# Substitutions in a nanobody against a bacterial DUF1127 protein

The starting design is a 119-residue nanobody (VHH) that sits against helices and loops of its target, a bacterial DUF1127 domain-containing protein.

Target: MHIDVLDFAPAATRPAGAFARLRAAVARRVAERREYNRVYSELLKLDRREMDELGIGPADFDAIARGTYRR

Starting design: EVQLVESGGGLVQPGRSLTLSCAASGFTYSVLMQGWYRQAPGKQRELVAAILAGVPFYADSVKGRFTISRDNAKNSIYLQMNSLRPEDTALYYCARRQLVNGGTSRWYWGQGTQVTVSS

Backbone model:
Amino acid sequence: MHIDVLDFAPAATRPAGAFARLRAAVARRVAERREYNRVYSELLKLDRREMDELGIGPADFDAIARGTYRR
Amino acid sequence: EVQLVESGGGLVQPGRSLTLSCAASGFTYSVLMQGWYRQAPGKQRELVAAILAGVPFYADSVKGRFTISRDNAKNSIYLQMNSLRPEDTALYYCARRQLVNGGTSRWYWGQGTQVTVSS
């Protein structure tokens, strides 16, 4: 009788764990998109003087909002 | 009510270093931009360094010498000023742009801390 395989299958094969990991990944992606949109909308509120002081222009906004801007 | 309090200014010789600190008190939520401005006598206030969206920005005159940093746990920002020059002499202000009730943003300013660089 080979009960060890059936009774002690690794938790990684259980659907509930995979579903929880998928939900967490989706939640993280939603949060990342929300943060990008928040930052971009604040950048759009900068006036010309503020942009000149910072040394940036509209072409830089996407990189700043993605967190990949290098000065 | 947000209040900003600067500290760390003083009289130093050229070539020396200072660290400025700015502590914020009061309710703070969704800080959009914060940094340091300076004003010398008879001159307009100018940006020195700022953090916008976690990215540091510097005036050309201070790049490579000054470093802005943030400690969110202490609700504070810092300005490390190295290789100070007489032309860095000014009143240094901490400034912050953050959201307020109703979803708009507002600028807050400290009263300033004096930095004097002289032989």
């Amino acid at each position: 009788m080979h009960i060890d395989v059936l009774d002690f299958a690794p938790a990684a094969t259980r659907p509930a764990g995979a579903f929880a990991r998928l939900r967490a990944a989706v939640a993280r992606r939603v949060a990342e998109r929300r943060e990008y949109n928040r930052v971009y909308s604040e950048l759009l509120k900068l006036d010309r003087r503020e942009m000149d002081e910072l040394g940036i222009g509209p072409a830089d906004f996407d990189a700043i909002a993605r967190g990949t801007y290098r000065r | 009510e947000v209040q900003l309090v600067e500290s760390g200014g003083g009289l130093v010789q050229p070539g020396r270093s200072l660290t400025l600190s700015c502590a914020a008190s009061g309710f703070t939520y969704s800080v959009l931009m914060q940094g340091w401005y300076r004003q010398a006598p008879g001159k307009q206030r100018e940006l020195v360094a700022a953090i916008l969206a976690g990215v540091p920005f510097y005036a050309d005159s201070v790049k490579g010498r000054f470093t802005i940093s943030r400690d969110n746990a202490k609700n504070s920002i810092y300005l490390q000023m190295n290789s100070l020059r007489p032309e860095d002499t000014a009143l240094y202000y901490c400034a912050r742009r953050q959201l307020v009730n109703g979803g708009t943003s507002r600028w807050y300013w400290g009263q300033g801390t004096q930095v004097t660089v002289s032989s």

Numbering is sequential along each chain. In the binder's CDR1 loop, Leu32 rests on target Glu42 and Met33 on Leu54. In CDR2, Leu52 meets target Leu43, Ala53 meets Val39, and Phe57 lies against Leu54, Ile56 and Tyr69. From the framework, Tyr37 hydrogen-bonds to target Glu53, while Leu47 contacts Glu53 and Leu54.

Every structure and outcome here is computed, with nothing measured in a laboratory. Each trial makes substitutions in the best binder so far, called the parent.

1. Does changing phenylalanine 57 to tyrosine and tryptophan 107 to asparagine weaken predicted binding? Phe57 covers target Leu54, Ile56 and Tyr69, while Trp107 in CDR3 grazes Glu50. Yes, it does. The variant cannot be placed reliably, perhaps because the added hydroxyl suits that hydrophobic patch poorly, though either substitution could be responsible.

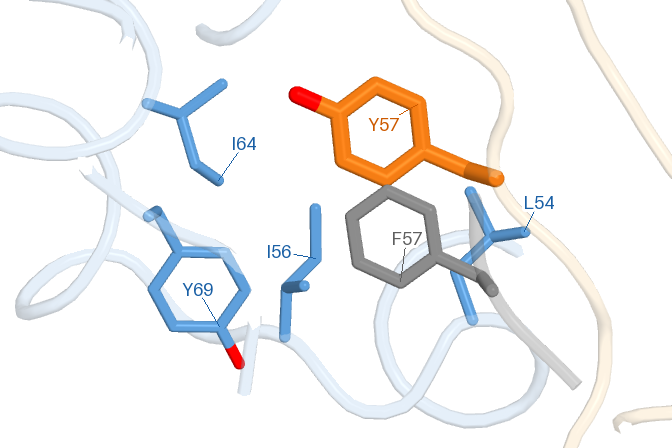
Phenylalanine 57 to tyrosine, with the old side chain gray, the new one orange, and target Leu54, Ile56, Ile64 and Tyr69 blue. In every panel, a dashed line is a polar contact in that particular model; the description keeps to bonds found in a majority of the models.

2. Do leucine 32 to isoleucine and tryptophan 107 to threonine push modelled affinity up or down? Leu32 rests on target Glu42, and Trp107 brushes Glu50. Neither direction, it seems, so the parent stays. Ile32 meets target Lys45 and Thr107 grazes Arg49. Binder Leu52 gains target Leu46, while binder Arg97 bonds to the Lys45 backbone and pairs with Asp47, all without evident benefit.

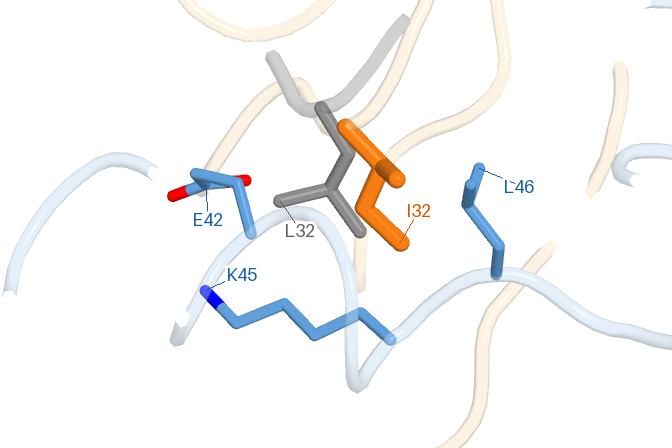
Leucine 32 to isoleucine near target Glu42, Lys45 and Leu46, with the old binder laid onto the new pose.

3. After alanine 53 to tryptophan, at the contact with target Val39, does predicted binding go down? Yes, it falls. No dependable pose emerges, which suggests too little room for the bulky indole ring.

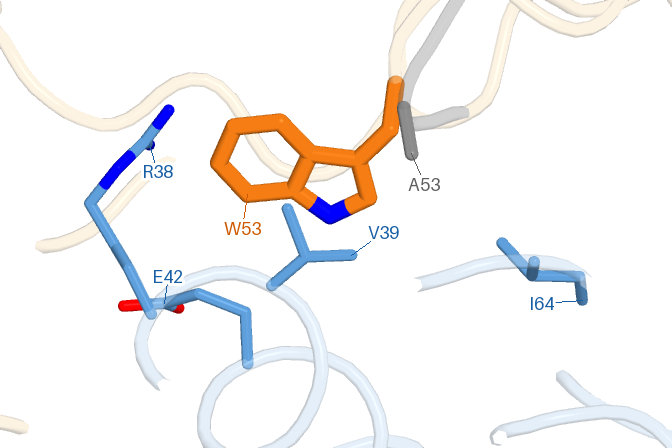
Alanine 53 to tryptophan near target Arg38, Val39, Glu42 and Ile64.

4. Is a variant with phenylalanine 57 to glutamine and arginine 97 to tryptophan expected to bind more poorly? Phe57 occupies the hydrophobic patch, and Arg97 skims target Glu42, Lys45, Leu46 and Glu50. Yes, it is. Its placement is uncertain, and losing either the ring or a positive charge near the glutamates might explain why.

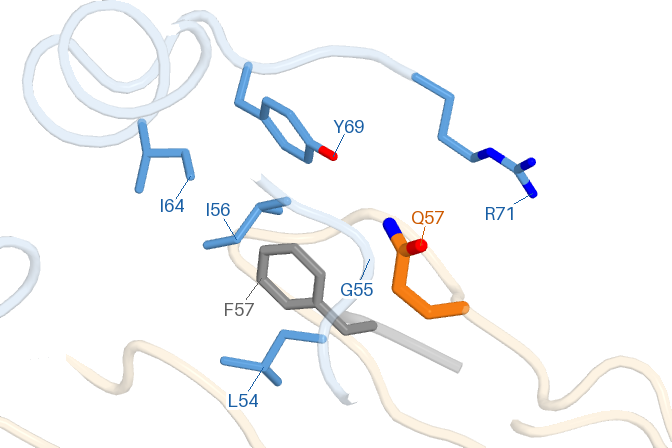
Phenylalanine 57 to glutamine near target Leu54, Ile56 and Tyr69.

5. Which way do leucine 52 to glycine and phenylalanine 57 to histidine move computed affinity? The old residues cover target Leu43 and the Leu54 patch. It moves down, with no clear pose. Glycine removes a side chain and histidine is more polar, so both probably sacrifice hydrophobic contact.

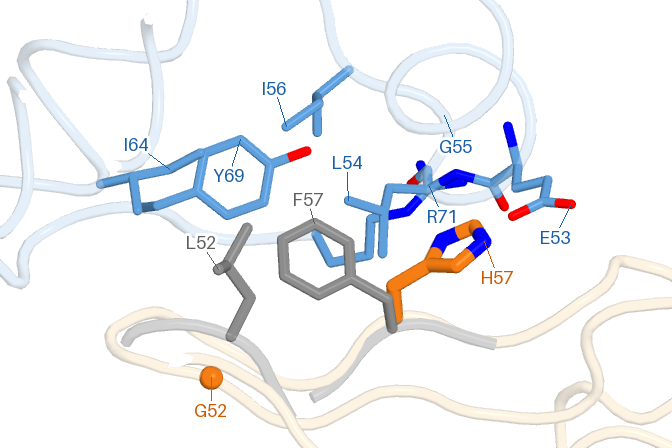
Leucine 52 to glycine and phenylalanine 57 to histidine, laid onto the parent's pose near target Leu54, Ile56 and Tyr69.

6. With leucine 52 to methionine and phenylalanine 57 to valine, at those same contacts, does predicted binding drop? Yes, it drops, and the pose is unresolved. Both replacements are hydrophobic, so size and shape probably matter too.

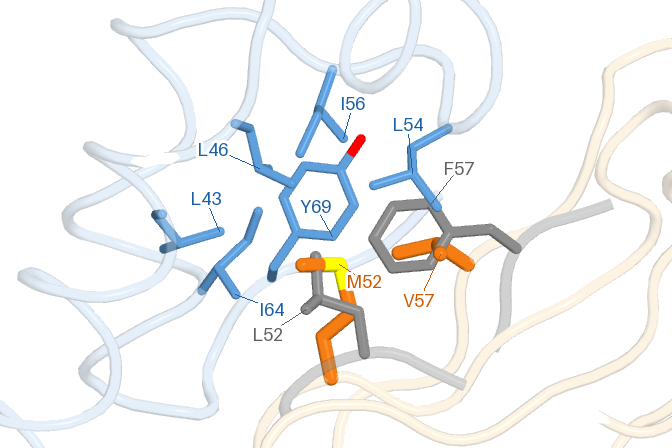
Leucine 52 to methionine and phenylalanine 57 to valine near target Leu43, Leu54, Ile56 and Tyr69.

7. Do alanine 53 to leucine, beside target Val39, and phenylalanine 57 to methionine, on the Leu54 patch, weaken modelled binding? Yes, they do. No reliable arrangement is found. Leucine may crowd its site, or methionine may replace a flat ring poorly.

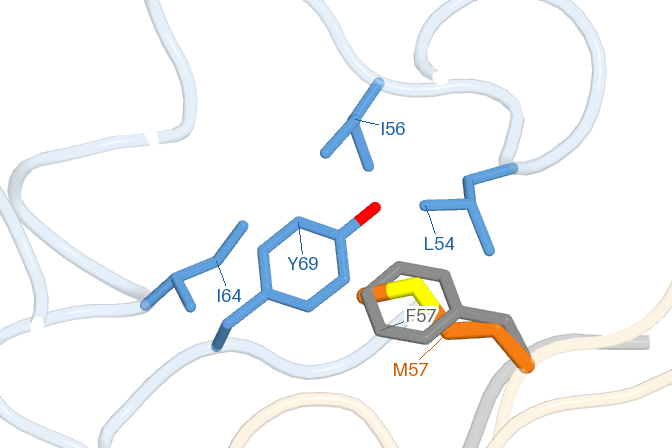
Phenylalanine 57 to methionine near target Leu54, Ile56, Ile64 and Tyr69.

8. Do methionine 33 to leucine and arginine 97 to lysine raise or lower predicted affinity? Met33 lies on target Leu54, and Arg97 only skims Glu42, Lys45, Leu46 and Glu50. They raise it, and both are carried forward. Leu33 just brushes target Leu54, but Lys97 forms a salt bridge with target Glu50, against which binder Trp107 now settles. The charge pairing is a plausible cause, though neither substitution is tested alone.

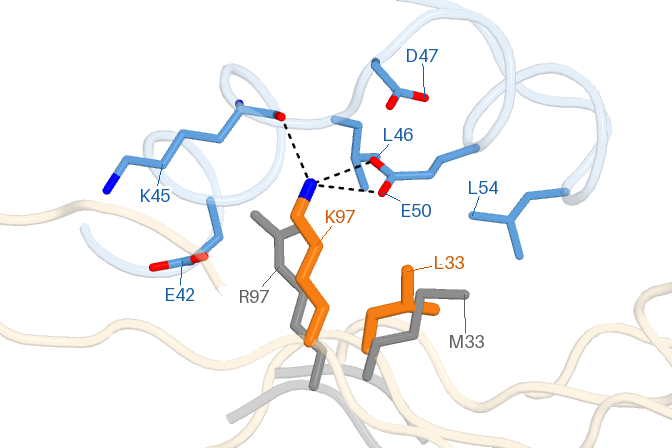
Methionine 33 to leucine and arginine 97 to lysine near target Lys45, Glu50 and Leu54.

9. After leucine 32 to isoleucine and threonine 104 to serine, does computed binding decline? In this parent Leu32 only grazes target Glu42, and Thr104 has no lasting contact. No, it rises greatly, giving a new parent. Ile32 lies against target Glu42 and Lys45, while Ser104 stays free. Isoleucine may fit the carbon stretches of those side chains, but trial 2 included it without gain, so any benefit seems to depend on context.

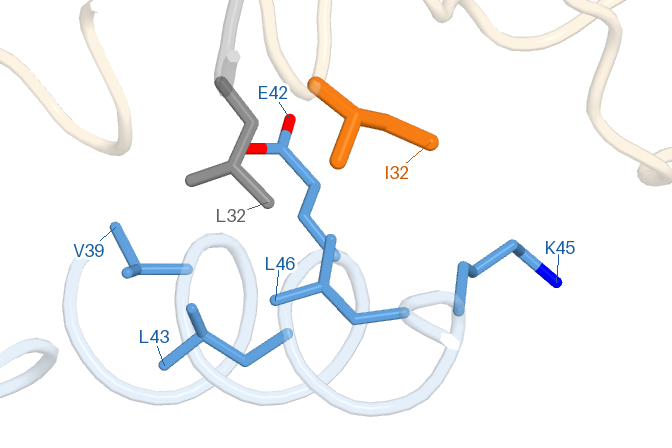
Leucine 32 to isoleucine near target Glu42, Leu43 and Lys45.

10. Do asparagine 101 to glycine and glycine 103 to aspartate make predicted binding poorer? Asn101 has no regular partner, while the Gly103 backbone hydrogen-bonds to target Lys45. No, it is comparable, and neither is kept. Asp103 merely brushes Lys45, and binder Tyr37 settles against target Glu53, possibly compensating.

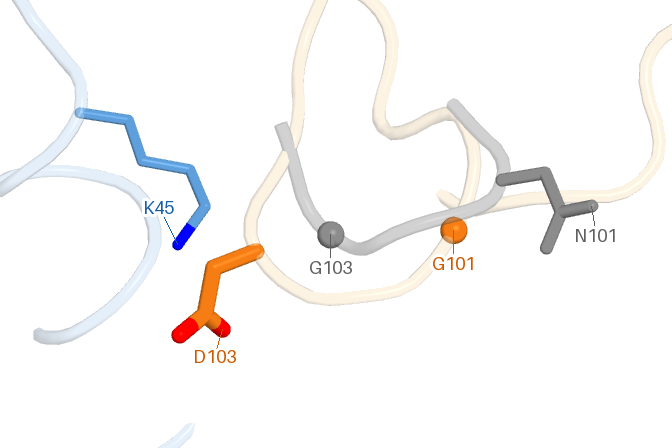
Asparagine 101 to glycine and glycine 103 to aspartate, with target Lys45.

11. Where do leucine 33 to valine and alanine 50 to tyrosine send modelled affinity? Leu33 now rests on target Leu54, which Ala50 touches lightly. Sharply down, leaving no trustworthy pose. Tyrosine may be too large here, or valine too short to reach.

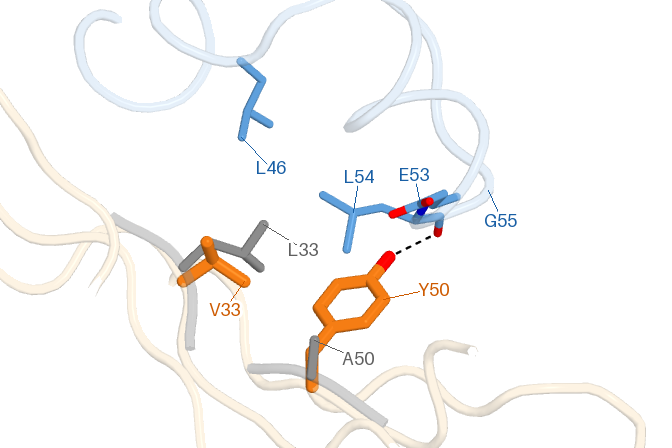
Leucine 33 to valine and alanine 50 to tyrosine near target Leu46, Glu53 and Leu54.

12. Does valine 55 to tyrosine lower predicted binding? Val55 only just reaches target Tyr69 and Arg71. No, it goes up instead, and the variant becomes the parent. Tyr55 lies against target Ile64, Gly67 and Tyr69 and hydrogen-bonds to the backbone of Gly67, Thr68 and Tyr69. Its longer, hydroxyl-tipped ring probably engages a loop that valine could hardly touch.

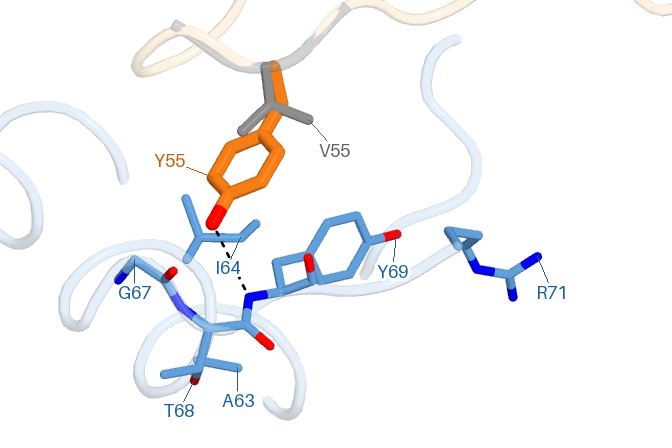
Valine 55 to tyrosine near target Ile64, Gly67, Thr68 and Tyr69.

13. Is binding expected to suffer with glycine 103 to aspartate and tryptophan 107 to threonine? Gly103 bonds to target Lys45, while Trp107 rests on Glu50 and hydrogen-bonds to it. No, it is about the same, and the parent stays. Asp103 keeps the backbone bond, but Thr107 scarcely reaches Glu50. New contacts may compensate: binder Leu33, Tyr37 and Lys97 pack against target Glu50, Glu53 and Lys45, respectively.

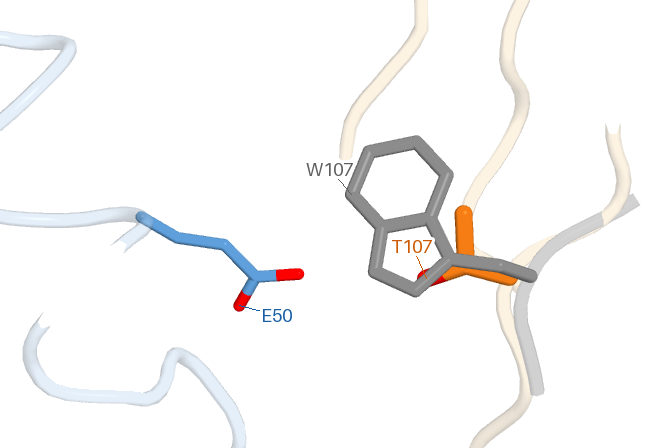
Tryptophan 107 to threonine near target Glu50.

14. Does glycine 102 to proline, at a position with no lasting target contact, shift computed affinity up or down? Down. Pro102 also lacks a partner, and although binder Tyr37 gains packing against target Glu53, binder Gly103 loses its bond to Lys45. Proline's restricted backbone probably reshapes the loop.

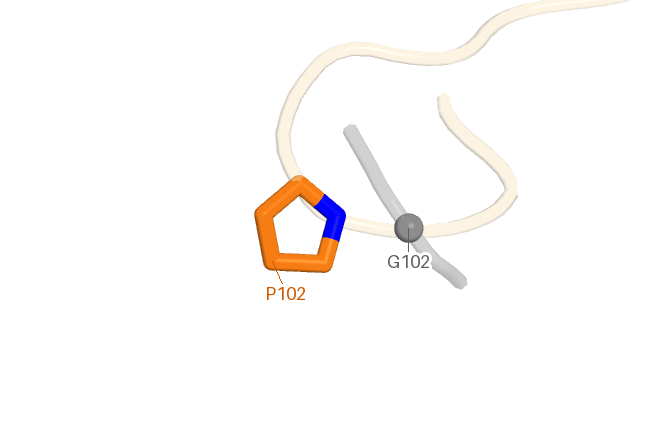
Glycine 102 to proline, with the old binder laid onto the new pose and no target residue close enough to draw.

15. After valine 100 to isoleucine and glycine 102 to proline, does predicted binding fall? Neither old residue consistently touches the target. Yes, it falls steeply. Pro102 grazes target Lys45, and the bond from binder Gly103 is lost again. Ile100 appears to deepen the loss, but it has no steady contact that would explain this.

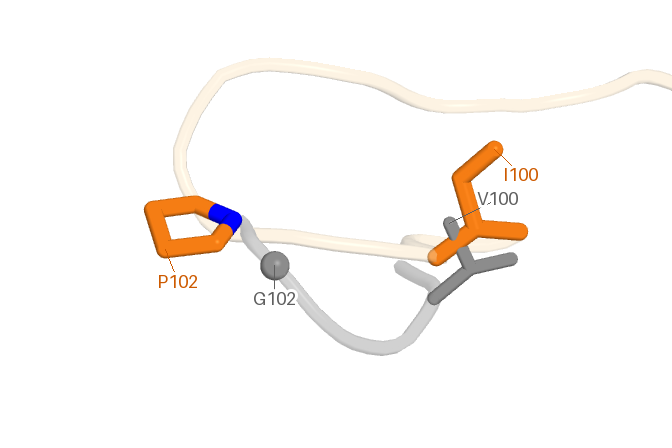
Valine 100 to isoleucine and glycine 102 to proline, with the old binder laid onto the new pose and no target residue in range.

16. Do leucine 33 to glutamate and phenylalanine 57 to tyrosine give weaker modelled binding than the parent? Both old residues contact target Leu54, and Phe57 also covers Ile56 and Tyr69. Yes, far weaker, with no credible pose. Placing a charge and a hydroxyl against hydrophobic surface is probably costly.

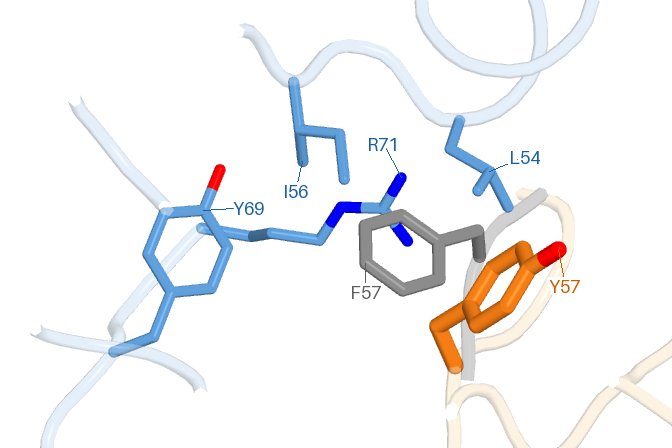
Phenylalanine 57 to tyrosine near target Leu54, Ile56, Tyr69 and Arg71.

The best design comes from trial 12 and carries Ile32, Leu33, Tyr55, Lys97 and Ser104. It is predicted to bind far better than the starting design, with moderate confidence in its interface.

Final design: EVQLVESGGGLVQPGRSLTLSCAASGFTYSVILQGWYRQAPGKQRELVAAILAGYPFYADSVKGRFTISRDNAKNSIYLQMNSLRPEDTALYYCARKQLVNGGSSRWYWGQGTQVTVSS

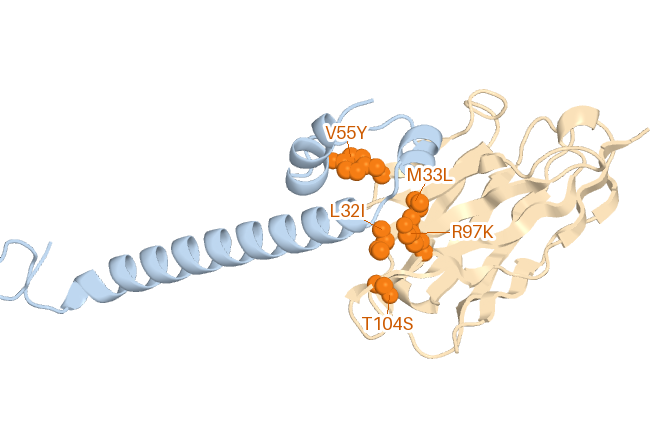
The whole final complex, with the target pale blue, the binder pale orange, and side chains that differ from the start as orange spheres.

The predictions favor a hydrophobic center, with binder Phe57 on target Leu54, Ile56 and Tyr69, binder Leu33 on Leu54, and binder Leu52 on Leu43 and Leu46. Around it, they favor tyrosine at 55 for the target's Gly67 to Tyr69 backbone, the only gain traced to a single substitution. Lysine at 97, pairing with target Glu50, and isoleucine at 32, against target Glu42 and Lys45, each belong to a favorable pair. Binder Tyr37 and the Gly103 backbone add hydrogen bonds to target Glu53 and Lys45, while binder Trp107 seems replaceable.

In the binder, the predictions argue against tryptophan at 53 and proline at 102. On the evidence of paired substitutions only, they also discourage replacing Phe57 or Leu52, adding bulk at 50, and putting a charge at 33.